# Fitting a nanobody to a DUF1488 protein

A surface that mixes hydrocarbon, charge and exposed backbone poses a chemical problem: a binder must cover the nonpolar groups while finding partners for the polar groups it takes away from water. The site considered here, on a DUF1488 domain-containing protein from Oxalobacteraceae, presented such a mixture across its helices and loops.

Target sequence, possibly one domain of the protein: MNQQISPTLTDSGVLFTVTVDSLRHQCLIQKDALMQLTGSQPGNADLDEMTVFRSFEGKISGVARRLVAAGVQGGPLVLTRNTFAAPPVAS

Starting nanobody: QVQLVESGGGSAQPGGSLRLSCAVSGSTSDIDVVGWFRQAPGKQRELVARIYTPLNKPNYADSVKGRFTISRDNGWNTVYLQSNSLKPEDSAVYYCNVRELNELAPRIYDYWGQGTQVTVSS

Predicted complex (target, then binder):
């Protein structure tokens, strides 16, 4: 039951795993995407990426699972700032 | 749809205190970040304090550290800002902000209240 790999902070963002159809998929959420979730400026020194990840973890994982289920591939599957952005012309 | 109503603003003397409240209502149960911002005349809106709600971890602007405390009451969907040792430079309209990641879209939503005035006499 406790086979989840703990999220890990890297130079590129936070690595984590999701399970879809009993298969684990490695995912990376980039630092820019984490910054977008908080509304913080890129390079903001008081942004703690792991704290942001933990705060949004369930929703980030849900997005990743839906992308995997839709057939999006990656090793790792990368979530970018565009993954969470509003459409360019919508407000 | 989330709606925010601020209250608790008013006038204070230097060194005084005010407790601001933000009532959060609407159809969402998954609020990710709550916070207080303020805007003085002729200035840009600035962060005062925020909480990353799942971890209940506060973050403060340097100008208010040690004087202001953000908190919330999970049972009543209310966010508070206890504003102590008030200074004239704290005079501003204070806005409550809620941020939500809607994972279905996916999309980030920001919600703002109408604001409550805080005035600290010189």
């Amino acid at each position: 039951m406790n086979q989840q790999i703990s999220p890990t902070l890297t130079d590129s963002g936070v690595l984590f795993t999701v399970t879809v159809d009993s298969l684990r998929h490695q995912c990376l959420i980039q630092k820019d995407a984490l910054m977008q979730l908080t509304g913080s400026q890129p390079g903001n020194a008081d942004l703690d990426e792991m704290t942001v990840f933990r705060s949004f973890e369930g929703k980030i994982s849900g997005v990743a699972r839906r992308l995997v289920a839709a057939g999006v591939q990656g090793g790792p599957l990368v979530l970018t700032r565009n993954t969470f952005a509003a459409p360019p012309v919508a407000s | 749809q989330v709606q925010l109503v601020e209250s608790g603003g008013g006038s204070a003397q230097p060194g005084g205190s005010l407790r601001l409240s933000c009532a959060v209502s609407g159809s969402t149960s998954d609020i990710d970040v709550v916070g207080w911002f303020r805007q003085a005349p002729g200035k840009q809106r600035e962060l005062v304090a925020r909480i990353y709600t799942p971890l209940n971890k506060p973050n403060y602007a340097d100008s208010v550290k040690g004087r202001f405390t953000i908190s919330r009451d999970n049972g009543w969907n209310t966010v508070y800002l206890q504003s102590n040792s008030l200074k004239p430079e704290d005079s501003a309209v204070y806005y409550c902000n809620v941020r939500e990641l809607n994972e279905l879209a996916p999309r980030i939503y920001d919600y703002w209240g109408q604001g409550t005035q805080v005035t600290v006499s010189s």

All structures and binding outcomes were computed predictions, unsupported by experiment. Residues were numbered sequentially along each chain, not by an antibody scheme. Each step altered the incumbent, the best design so far, and its substitutions were kept only if the variant outperformed it.

## CDR3 and its neighbours on the helices

Step 1 combined Glu100Asp and Leu101Glu in the binder's CDR3 loop, and it underperformed in silico. Glu100 had only grazed target Lys59, whereas Leu101 had nestled against target Leu37, Phe56, Lys59 and Phe84. The variant could not be placed reliably on the target. A carboxylate among mostly nonpolar neighbours was the likelier cause, although the two substitutions were not separated.

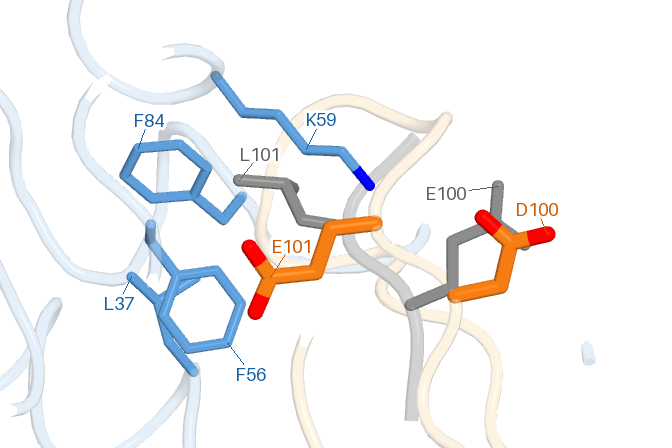
Leu101Glu and Glu100Asp overlaid on the earlier pose, with old side chains gray, new ones orange, and target Leu37, Phe56, Lys59 and Phe84 blue. Only one of the repeated predictions is pictured each time, with dashes for its possible hydrogen bonds; the text goes by what most predictions agree on, which may be fewer bonds.

In step 2, Asp32Met in CDR1 and Pro106Met in CDR3 were predicted to be tolerated. Met32 still touched target Phe56 but gave up the salt bridge to Lys59. Met106 kept target Val63, reached Leu67 and made a backbone hydrogen bond with Ala85. Losses elsewhere, at target Lys59 and Leu37, may have helped cancel these gains.

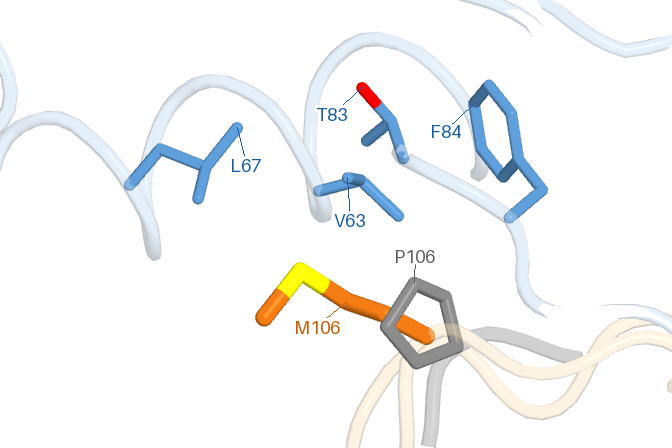
Pro106Met beside target Val63, Leu67 and Phe84.

Step 3 paired Tyr52Arg in CDR2 with Ile108Val in CDR3 and was predicted to bind more weakly. Tyr52 had lain across target Thr51, Val52 and Ser55, and Ile108 against Gln36, Leu37 and Phe84. No dependable pose emerged. Either replacing a ring with a flexible cation or removing a carbon from the isoleucine could have loosened the packing.

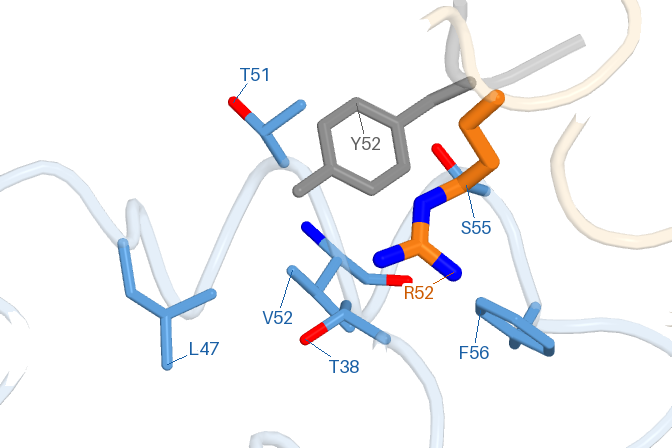
Tyr52Arg overlaid on the earlier pose near target Thr51, Val52 and Ser55.

The CDR3 substitutions of step 4, Arg99Thr and Leu104Gln, were predicted to be damaging. Arg99 had hydrogen-bonded to the backbone of target Gln36, Leu37 and Thr38, while Leu104 had merely brushed Arg66. The new arrangement was uncertain, but threonine probably lacked the reach and the multiple donors with which arginine satisfied those carbonyls.

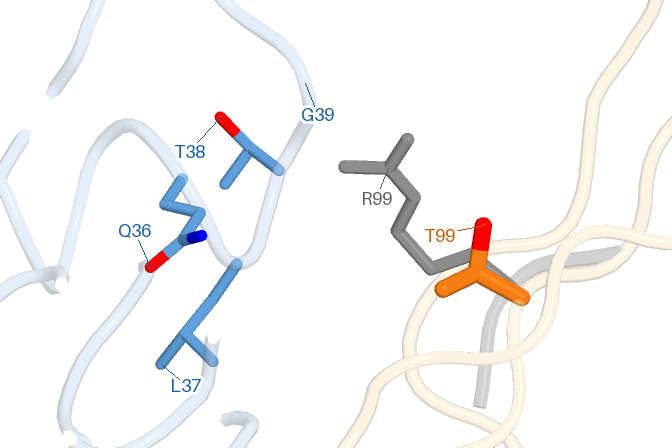
Arg99Thr overlaid on the earlier pose near target Gln36, Leu37 and Thr38.

With Tyr52Trp in CDR2 and Arg107Ser in CDR3, step 5 underperformed in silico. Tyr52 had covered the target helix around Val52, and Arg107 had rested on target Ala86. Tryptophan may have been too bulky, but without a credible pose the blame could not be assigned.

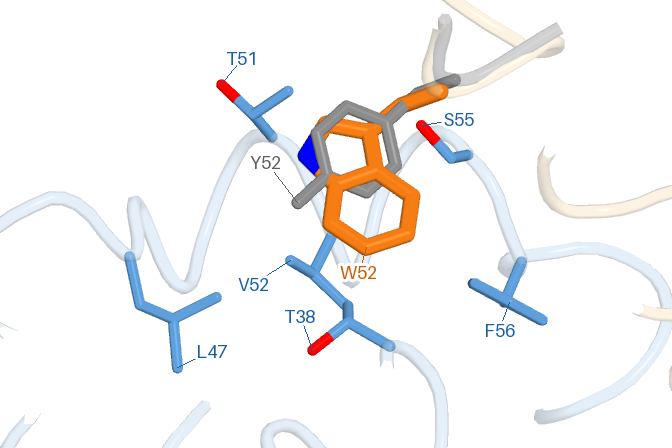
Tyr52Trp overlaid on the earlier pose near target Thr51, Val52 and Ser55.

Step 6 introduced Asp32Ser and Leu101Tyr, and weaker binding was predicted. Serine could not reproduce Asp32's salt bridge to target Lys59. Tyrosine brought a larger, hydroxyl-bearing ring to the space that leucine had filled beside target Leu37 and Phe56. Either change might have explained why the variant found no convincing position.

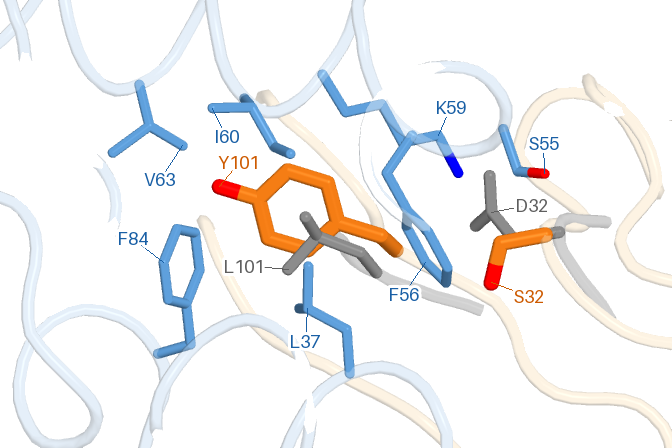
Leu101Tyr and Asp32Ser overlaid on the earlier pose near target Leu37, Phe56 and Lys59.

Tyr52His and Pro106His, in step 7, were predicted to be damaging. Tyrosine had been packed around target Val52 and proline against Val63, and the replacements could not be located with confidence. Polar imidazole rings may have suited one or both of these valine surfaces poorly.

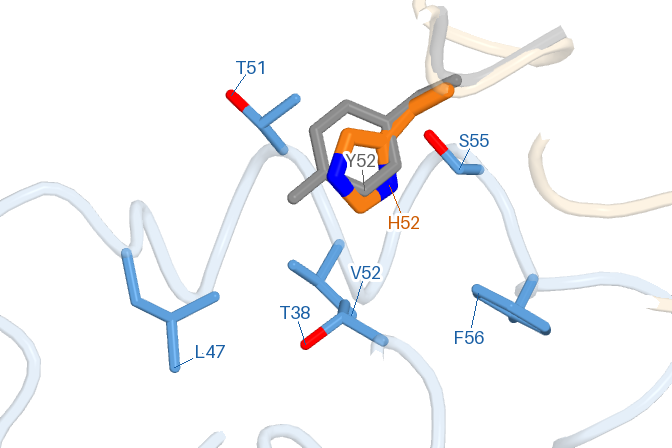
Tyr52His overlaid on the earlier pose near target Thr51, Val52 and Ser55.

## The target's C-terminal loop

Step 8 made the single substitution Arg107Val, which outperformed the incumbent in silico and was carried forward. Arginine had leaned on target Ala86, whereas valine met Ala85 and Pro87. Binder Ile108 also gained a backbone-to-backbone hydrogen bond with target Ala85, and binder Arg99 reached target Gly39. Valine, being β-branched, favors extended backbone, so it may have helped CDR3 lie alongside this nonpolar stretch.

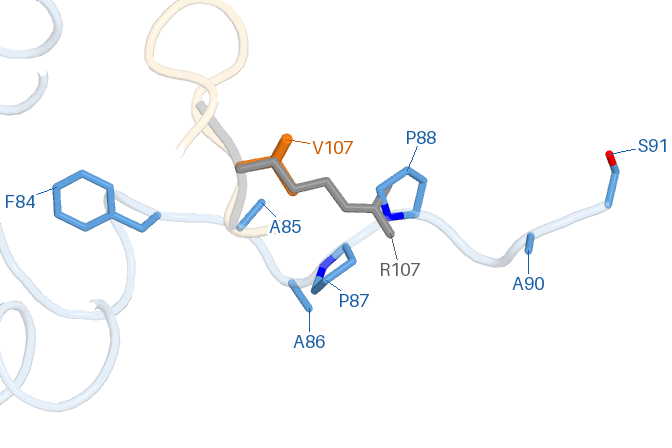
Arg107Val beside target Ala85, Ala86 and Pro87.

Val107Trp followed in step 9 and was predicted to bind more weakly. Valine's fit against target Ala85 and Pro87 gave way to an unresolved binding mode. Hydrophobicity alone therefore seemed insufficient at this position, where compact shape probably mattered too.

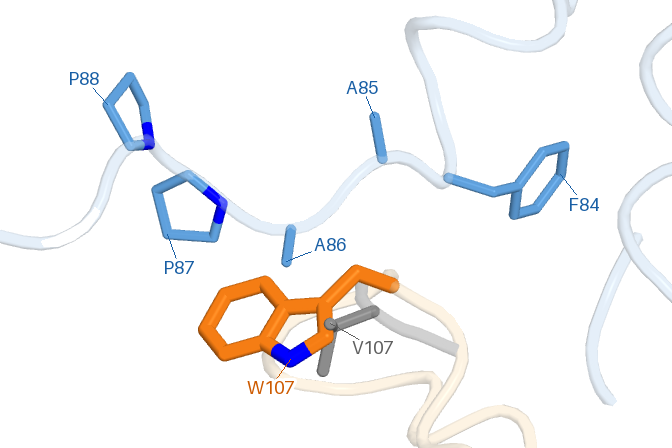
Val107Trp beside target Ala85, Ala86 and Pro87.

## The CDR2 face

Step 10, Tyr52Gly with Lys57Gly, underperformed in silico by a wide margin. In the incumbent, Tyr52 touched target Thr38, Thr51, Val52 and Ser55, while Lys57 lay against Thr51 and hydrogen-bonded to it. No trustworthy pose remained. The glycines removed both side chains and probably also made CDR2 more flexible, raising the cost of ordering it.

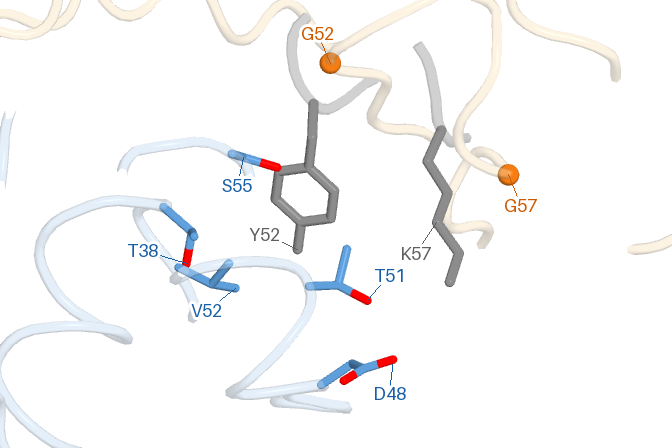
Tyr52Gly and Lys57Gly overlaid on the earlier pose near target Thr38, Thr51 and Val52.

Step 11 brought Tyr52Phe and Leu55Tyr, which were predicted to be tolerated and left the incumbent in place. Phe52 kept target Thr38 and Ser55 but exchanged Thr51 and Val52 for Leu47. Tyr55 retained leucine's contact with target Arg54 and lost that with Ser55, and binder Arg99 left target Gly39. Alongside the earlier variants, this suggested that the six-membered ring at position 52 mattered more than its hydroxyl, although that position had never been changed alone.

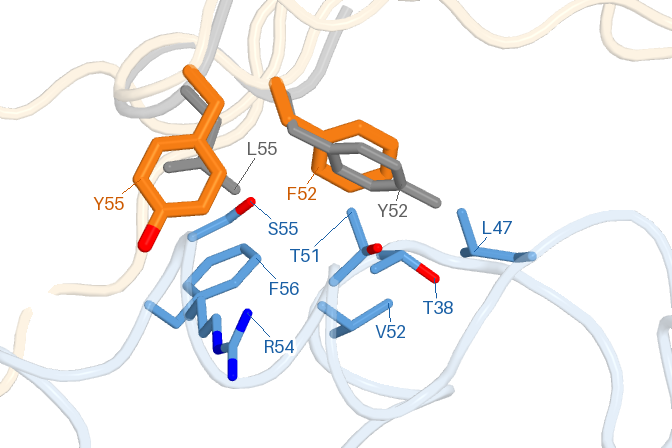
Tyr52Phe and Leu55Tyr beside target Thr38, Leu47, Arg54 and Ser55.

## The helix from target Phe56 to Arg66

In step 12, the CDR3 pair Leu104Phe and Pro106Ala was predicted to be advantageous, and both were kept. Phe104 lay against target Arg66, as leucine had. Ala106 preserved proline's contact with target Val63 and its backbone hydrogen bond with Ala85, but no longer touched Phe84. An aromatic ring can interact favorably with arginine's cation, yet the contacts themselves did not explain the gain.

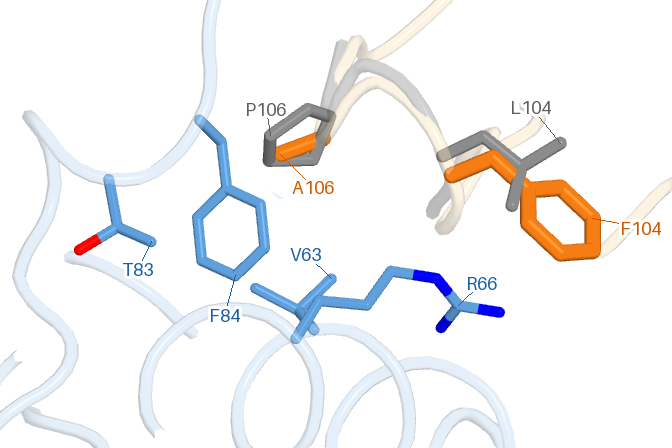
Pro106Ala and Leu104Phe beside target Val63, Arg66 and Phe84.

Step 13 changed CDR1 with Asp30Ser and Val33Ile. The variant was predicted to bind more tightly and became the incumbent. Ser30 hydrogen-bonded to target Lys59, which Asp30 had engaged through its backbone, and Ile33 kept target Phe56 while extending to Thr38.

The neighbours shifted as well. Binder Tyr52 and Pro54 closed onto target Phe56, and binder Arg50 regained a hydrogen bond to the backbone of target Thr38. In exchange, binder Asp32 lost its packing against target Lys59, Tyr52 its contact with target Ser55, and Lys57 its hydrogen bond to target Thr51. Fuller burial of Phe56 was a plausible reason for the gain, though neither substitution could be credited alone.

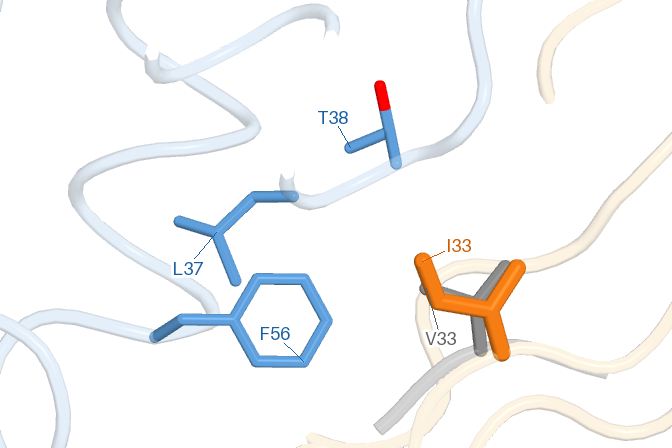
Val33Ile beside target Leu37, Thr38 and Phe56.

Leu101Arg, alone in step 14, was predicted to be severely damaging. Leucine had sat against target Leu37 and Phe56 with its backbone hydrogen-bonded to Lys59, and the variant yielded no reliable pose. Arginine presumably forced a long, charged group into a nonpolar space beside another positive charge. With the glutamate and tyrosine variants, this pointed to a need for a moderately sized hydrocarbon side chain.

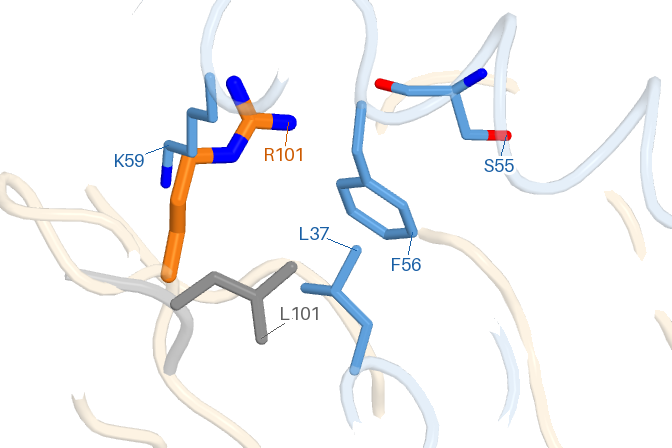
Leu101Arg overlaid on the earlier pose near target Leu37, Phe56 and Lys59.

## CDR3 along target Phe84 to Pro87

Step 15, Tyr109Phe, was predicted to be neutral and was not retained. Both rings only skimmed target Pro87, so the hydroxyl apparently contributed little. A new contact between binder Ile108 and that proline brought no clear benefit.

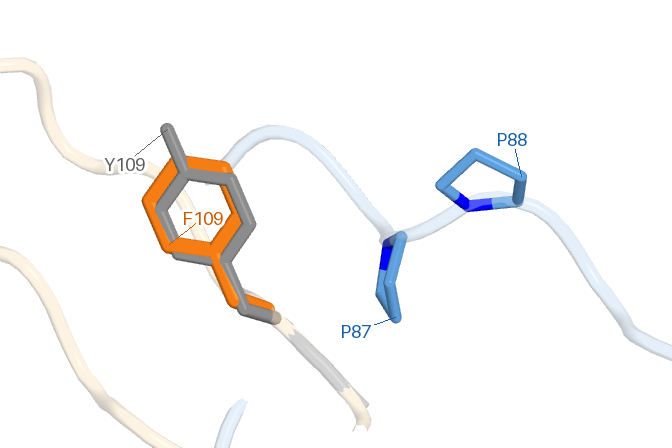
Tyr109Phe beside target Pro87 and Pro88.

The reversion Ala106Pro, in step 16, was predicted to be tolerated, so alanine stayed. Proline kept target Val63 and recovered Phe84, but the backbone hydrogen bond with Ala85 disappeared, as did one between binder framework residue Asp62 and target Asn44. The near tie hinted that Leu104Phe had supplied the gain in step 12, although the surrounding design had since changed.

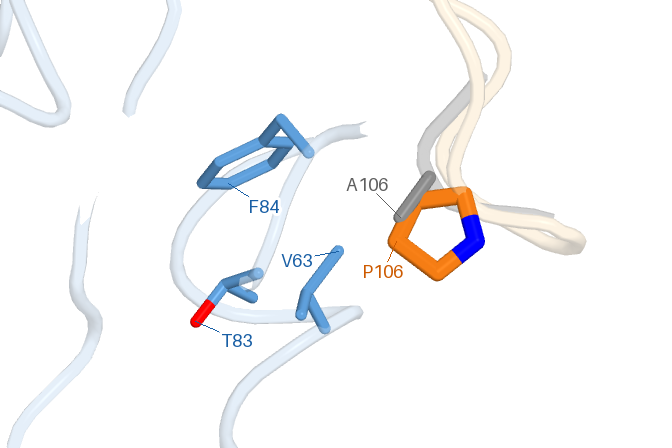
Ala106Pro beside target Val63, Thr83 and Phe84.

## The whole interface

The best design came from step 13 and carried Asp30Ser, Val33Ile, Leu104Phe, Pro106Ala and Arg107Val. It far outperformed the starting nanobody in silico, although its interface was predicted with only moderate confidence.

Final nanobody: QVQLVESGGGSAQPGGSLRLSCAVSGSTSSIDIVGWFRQAPGKQRELVARIYTPLNKPNYADSVKGRFTISRDNGWNTVYLQSNSLKPEDSAVYYCNVRELNEFAAVIYDYWGQGTQVTVSS

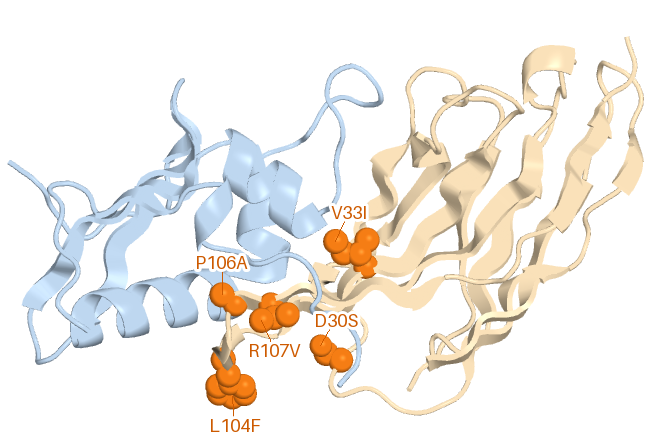
The final complex, with the target pale blue, the binder pale orange and side chains that differ from the start as orange spheres.

The predictions favored a nonpolar centre around target Leu37 and Phe56, with leucine at binder position 101, tyrosine or phenylalanine at 52, and probably isoleucine at 33. Around it, the best design gave polar groups their partners: binder Arg50 and Arg99 bonded to the target backbone from Gln36 to Thr38, and binder Ser30 and Asp32 met target Lys59.

Along the target's C-terminal loop, they favored a compact valine at binder position 107, next to Ile108 and its backbone bond with target Ala85. Phenylalanine at binder position 104 may have helped, though it was not among the final contacts, while positions 106 and 109 allowed some variation.

The clearest things to avoid were arginine at 101 and tryptophan at 107. Paired substitutions also argued, less directly, against glutamate or tyrosine at 101, against shortening Arg99, against arginine, histidine or tryptophan at 52, and especially against stripping Tyr52 and Lys57 down to glycine.